Engineer: The target is a bacterial dehydrogenase: MTHTMLLLLRKSKHPRIVNIASTTASQALASDPSSMFGREDTIVAYASSKAALTMLTVQYANAFRRSAEYAHLKINSATPGYIATGFNGFSGNRSVEEGARIVVELATLSDNGPSGGFFNDAGVVPW

The starting minibinder is: QSEYPDYEVLISVDDDNGVHLLLHFLYADKGGDPDDPDDPLKVMVDGSEPPEPPLSPEEFEEFLKKYEDNPSVQIARAAIEMLRNR

This is the structural model for those sequences.
């Protein structure tokens, strides 16, 4: 994240960052042999990249919370689920619109909303 | 600015190579100007790559077209449309 982006977001009254992550980034689910993510042959680079993004979400949330200039900035990770796209031959179990709902929700959080979290449209995703 | 919308949104997407890109979207329909150094439209590549300069509206659309089959890009586009219709 650049200084330029942070300077613009500082001027916003309700700045929100939504990181589009993946459920494959959940270490709890990936290590659970009873979950589909513990049995799945997920590509290592993709899952690791998405886990780095969820860690960045936490670290930036911590930094913003400690900063008077950025204390109002909320940052969260979203997982849209497995979306049916042309890329995967429409084998996903969710539409793009269904996957986008959590992104919109995190983008429009009230001042009492969370920061530093990992969510799908049903609630909290374990780290 | 007192006339800015209530929410300014930065949405992070990836490409298929595991590189994370940050797309800055204003909630209320603020257009981009490629000649304006304060334009909030920006793409940032995760990892070891340095921050990139702001993209023009045309460069941004070309970037989205390049990755139009990427699930995260499709999600980001749908989210932007939903935000603009609120």

Analyst: None of these binders has been made or tested; their structures and binding effects are all predictions.

Engineer: The first mutant is K42→R + Q74→L. Binder K42 has no stable target contact, while Q74 rests on target V96. How does it compare with the starting parent?

Analyst: It probably matches the parent, which stays. R42 grazes target L8, L74 touches target T85 and V96, and binder L22 leaves target M1. The extra hydrophobic contact at 74 brings no evident net gain.

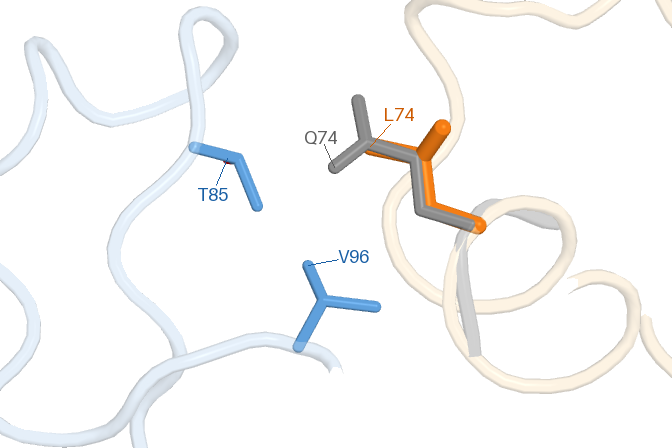
Q74→L beside target T85 and V96, with the old side chain gray, the new one orange and target residues blue. Each close-up shows one of several predicted models, with close polar atoms joined by dashes; the description keeps to bonds found in a majority of the models.

Engineer: Binder D14 forms a salt bridge with target K50, and helical I75 sits among target I20, P80, I83, V96, G99 and A100. Does D14→W + I75→W tighten or loosen binding?

Analyst: Loosens it, by prediction, so the parent stays. The binder shifts, W14 finds no lasting contact, and W75 keeps only target P80 and G99. Excess bulk, the lost salt bridge or both may be responsible.

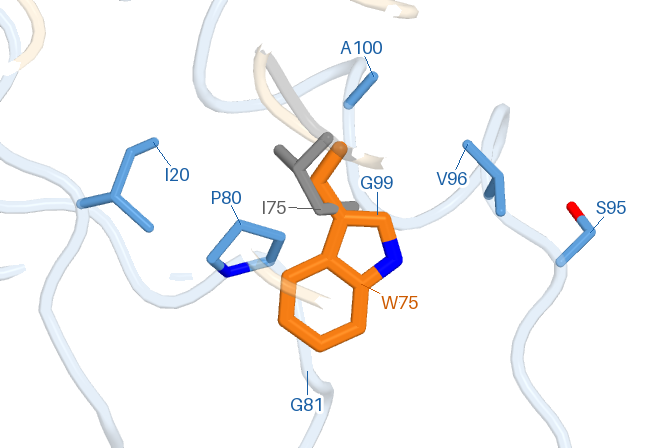
I75→W with target I20, P80, V96 and G99.

Engineer: In the binder's first strand, D6 grazes target K13 and H14, while S12 pairs its backbone with target V18 and I20 and touches N19. What does D6→S + S12→M do to affinity?

Analyst: Predicted affinity is about unchanged, and the parent stays. In a shifted pose, S6 brushes target S49 and M12 lies against target M5 and L9. Hydrophobic packing may offset the backbone bonds lost at 12.

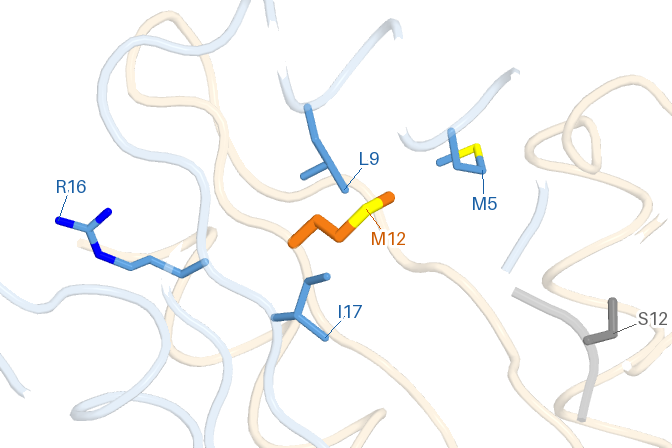
S12→M with target M5 and L9, the old binder overlaid on the new pose.

Engineer: Binder loop residue D69 has no regular partner, and helical L83 touches target V104 and A107. Does D69→P + L83→Y enhance affinity?

Analyst: No, computed affinity is comparable, so neither is kept. The pose shifts, with P69 grazing target F87 and Y83 meeting target T108. Binder D14 gains target S12, while binder I11 and L22 lose target I20 and M1, perhaps an even trade.

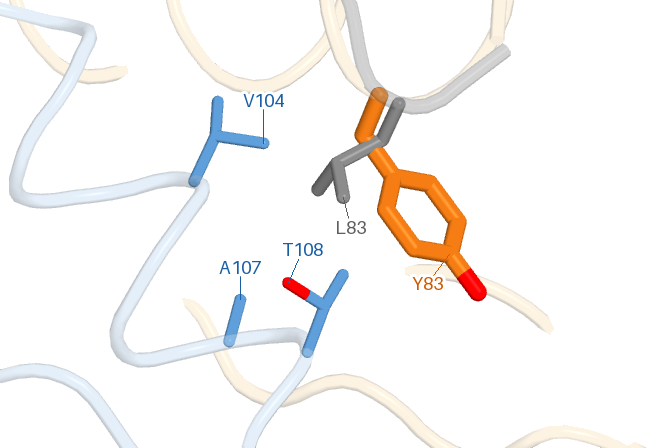
L83→Y with target V104, A107 and T108.

Engineer: Binder D6 skims target K13 and H14, loop residue P51 lacks a stable contact, and Q74 touches target V96. How does D6→N + P51→F + Q74→N affect binding strength?

Analyst: Modelled strength is essentially unaffected, and the parent stays. Neither N6 nor F51 engages the target, and N74 still reaches V96. Binder L22 loses target M1, apparently at little cost.

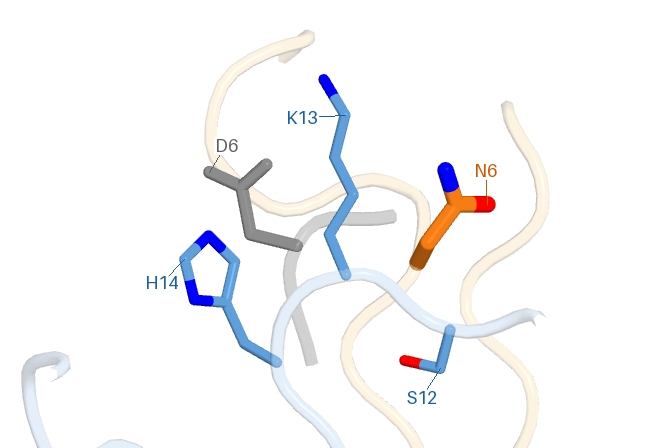
D6→N with target S12, K13 and H14.

Engineer: Binder E8 touches target S12 and pairs its backbone with target R16, while D14 bridges to target K50. How does E8→S + D14→L compare with the parent?

Analyst: It probably outperforms it, and becomes the parent. S8 keeps the pairing, touches target L9 and makes a backbone hydrogen bond to target S12. L14 lies against target S49 and L53. Binder S12 bonds to target N19 and V13 reaches target I20, though L22 leaves target M1. The strand may seat more snugly, with leucine suiting its nonpolar neighbor, but neither replacement can be credited alone.

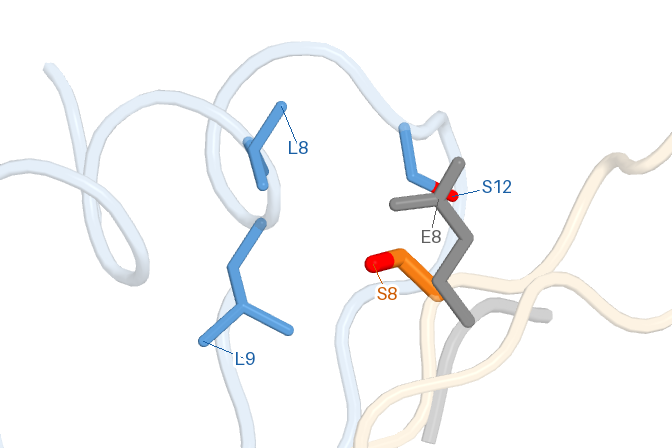
E8→S with target L8, L9 and S12.

Engineer: Binder loop residue E52 has no steady partner, and I75 fills the pocket around target I20 and P80. Does E52→D + I75→V tighten or loosen binding?

Analyst: Neither, by prediction, so the parent stays. D52 remains unengaged, V75 retains target P80, I83 and A100, and binder A78 settles against target V96. A smaller branched hydrophobic residue seems adequate here.

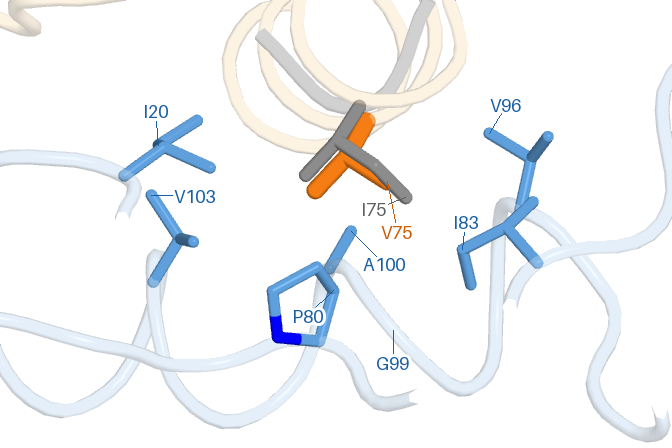
I75→V with target I20, P80, I83 and A100.

Engineer: Binder V9 touches target A107. L10 meets target M1, L9 and I17 and pairs with R16 and V18, while binder I75 occupies its pocket. What does V9→R + L10→R + I75→Q do to affinity?

Analyst: It lowers predicted affinity sharply, and the parent stays. No reliable pose emerges, so the new contacts are unknown. Burying charged or polar groups against these nonpolar surfaces is probably costly.

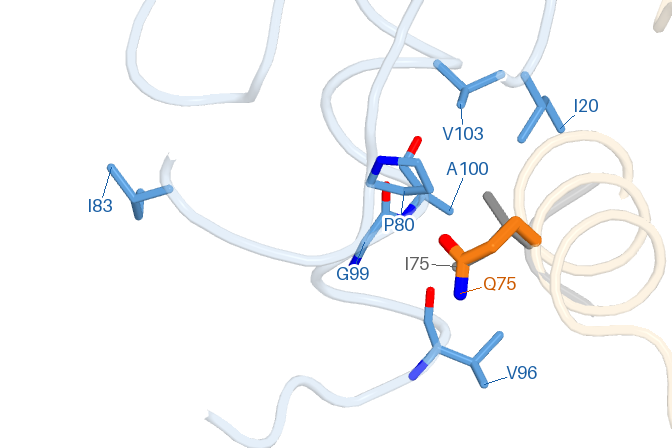
I75→Q with target I20, P80 and V96.

Engineer: Binder Y27, in the second strand, grazes target T108, while helical P71 and Q74 touch target F87 and V96. Does Y27→F + P71→A + Q74→M enhance affinity?

Analyst: No, expected affinity is comparable, and none is kept. F27 rests on target T108, M74 retains target V96, and A71 loses contact. Binder D6 gains a salt bridge to target K13 while Y7 loses its bond to target L109, so the changes may cancel.

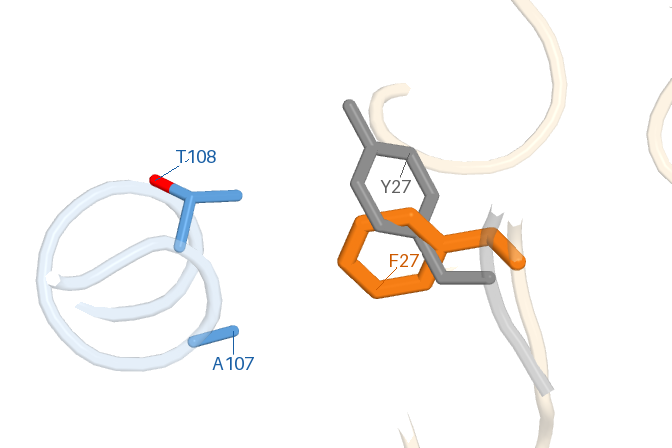
Y27→F with target A107 and T108.

Engineer: Binder L10 pairs with the target strand and touches its neighbors M1 and L9 as well as I17. Binder I11 meets target I20 and V103. How does L10→H + I11→N affect binding strength?

Analyst: Predicted strength decreases, so the parent stays. The binder adopts a different pose in which neither new residue holds a contact. Hydrophobic side chains here probably help keep the strands aligned.

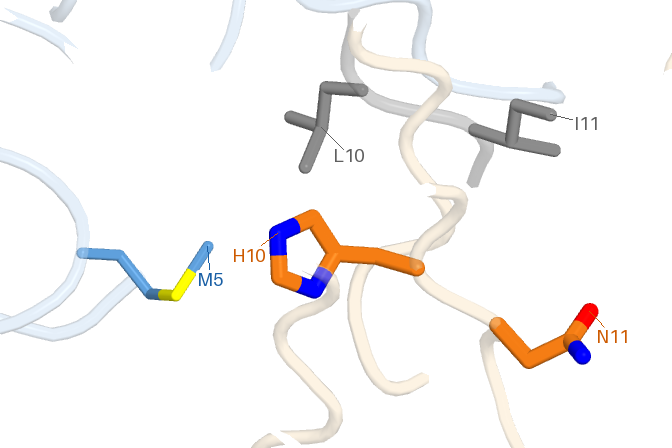
L10→H + I11→N with target M5, the old binder overlaid on the new pose.

Engineer: Binder I11 touches target I20 and V103, and helical A78 skims target V96 and A100. How does I11→V + A78→P compare with the parent?

Analyst: It probably underperforms the parent, which stays. V11 keeps only target I20, while P78 presses on target V96 and A100. The pose shifts: binder M82 gains target E97, but Y7 loses target R16 and T108. Valine may be too short, or proline may distort the helix.

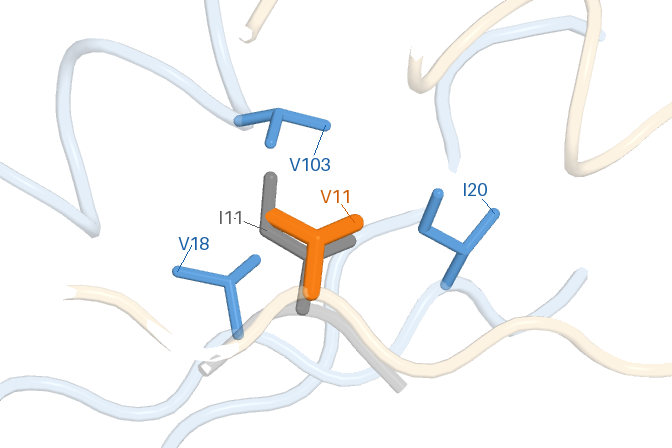
I11→V with target V18, I20 and V103.

Engineer: Binder L14 lies on target S49 and L53, and helical A79 on target V103. Does L14→I + A79→Y tighten or loosen binding?

Analyst: Loosens it greatly, by prediction, so neither is kept. There is no dependable pose to inspect. Tyrosine may not fit where alanine meets the target helix, though isoleucine could contribute too.

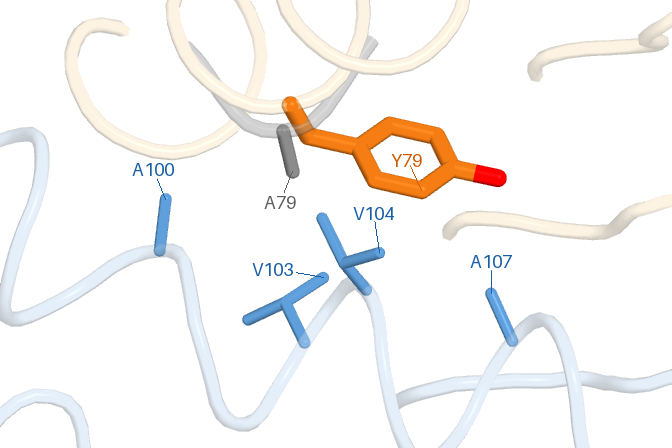
A79→Y with target A100, V103, V104 and A107.

Engineer: Binder loop residue Y4 has no stable contact, S12 bonds to target V18, N19 and I20, and P71 touches target F87. What does Y4→P + S12→R + P71→E do to affinity?

Analyst: It raises predicted affinity, making this mutant the parent. P4 meets target K13, R12 keeps those bonds and reaches target L53, and E71 has no steady partner. Binder A78 also settles on target V96. Arginine's long stem may add useful packing, but its effect isn't isolated.

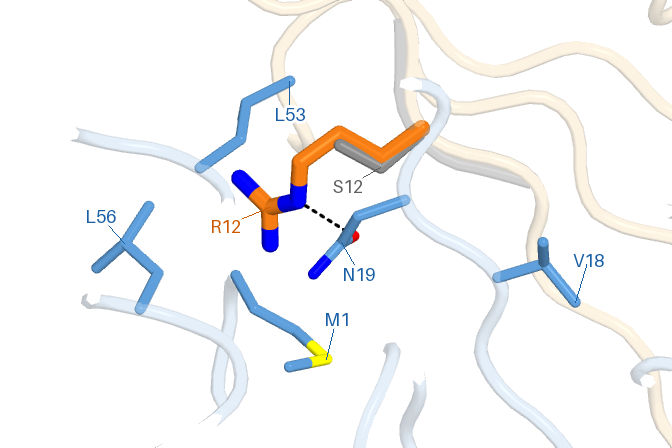
S12→R with target V18, N19 and L53.

Engineer: Binder L14 touches target S49 and L53, P51 now meets target T4, and I75 sits in its pocket. Does L14→E + P51→K + I75→R enhance affinity?

Analyst: No, computed affinity is greatly diminished, and the parent stays. E14 trades its packing for a backbone hydrogen bond to target K50, K51 disengages, and R75 loses target I20 and A100. The pose shifts, and binder S8, L10 and R12 shed contacts. Charge probably suits these hydrophobic sites poorly.

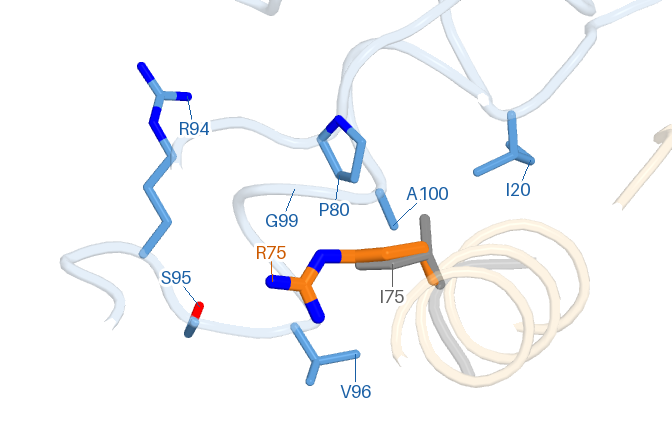
I75→R with target I20, P80, V96 and G99.

Engineer: Neither binder K42, in the third strand, nor E52 holds a target contact. How does K42→R + E52→D affect binding strength?

Analyst: Predicted strength increases, and both are carried forward. R42 lies against target L8, while D52 stays unengaged. Binder D46 bonds to the backbone of target M1 and P50 meets target T4 and L8, though I75 loses target G99. The loop may fit the target helix better. Each replacement appeared earlier in a neutral mutant, so the benefit may depend on their pairing or on this parent.

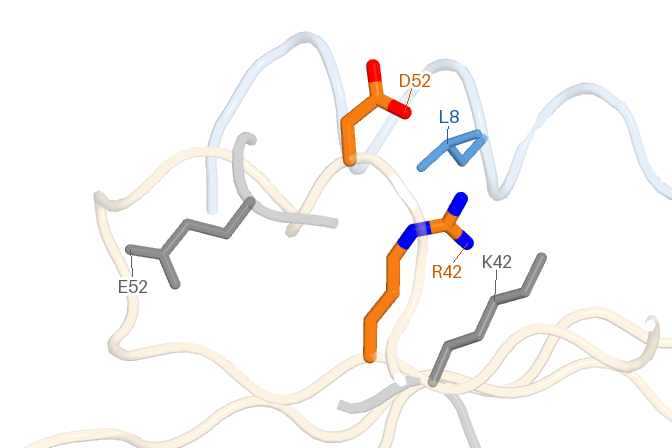
K42→R + E52→D with target L8.

Engineer: Binder Y7 touches target H14, R16 and T108 and bonds to the backbones of T108 and L109. Binder S72 bonds to target K50. How does Y7→S + S72→D compare with the parent?

Analyst: It probably underperforms by a wide margin, so the parent stays. D72 touches target I20 and forms a salt bridge with K50, but S7 holds nothing. The pose shifts, and binder S8 and V13 lose contacts. Removing the aromatic anchor is a plausible cause, though aspartate may share the blame.

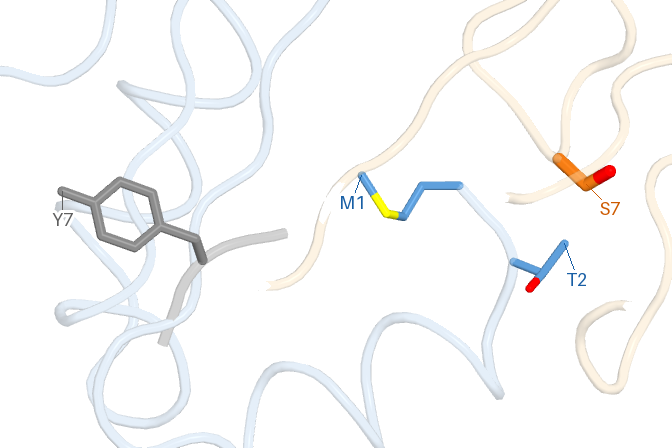
Y7→S with target M1 and T2, the old binder overlaid on the new pose.

Engineer: Which design is best overall?

Analyst: The one carrying Y4→P + E8→S + S12→R + D14→L + K42→R + E52→D + P71→E. It is predicted to bind far better than the start, with a confidently modelled interface: QSEPPDYSVLIRVLDDNGVHLLLHFLYADKGGDPDDPDDPLRVMVDGSEPPDPPLSPEEFEEFLKKYEDNESVQIARAAIEMLRNR

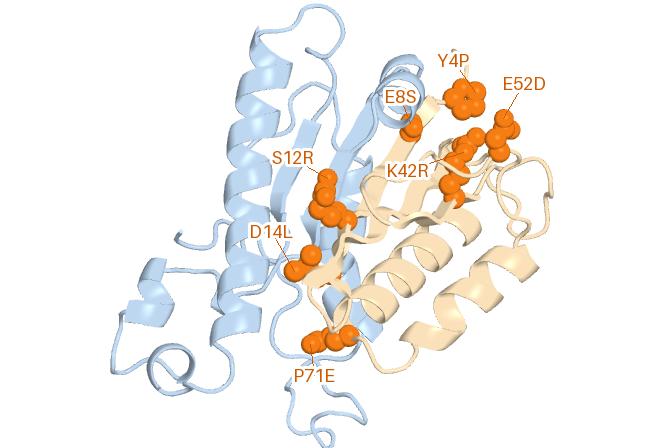
The final complex, with the target pale blue, the binder pale orange and side chains that differ from the start as orange spheres.

Engineer: What does this target want from a binder?

Analyst: The predictions favor a binder strand whose backbone pairs with target H14, R16, V18 and I20. Along it, they favor tyrosine at 7, serine at 8, arginine at 12 and aliphatic residues at 9, 10, 11 and 14. On the binder helix, they favor isoleucine or valine at 75 and a small residue at 79, while 74 is permissive. Binder R42 and the nearby loop extend the interface onto the target's first helix.

Because the replacements come in groups, these individual preferences are inferences. The predictions argue against polar residues at binder 9 to 11, bulk or polarity at 75, bulk at 79, proline at 78 and giving up Y7. They also show no advantage in an acidic residue at 14 or 72, despite the nearby target K50.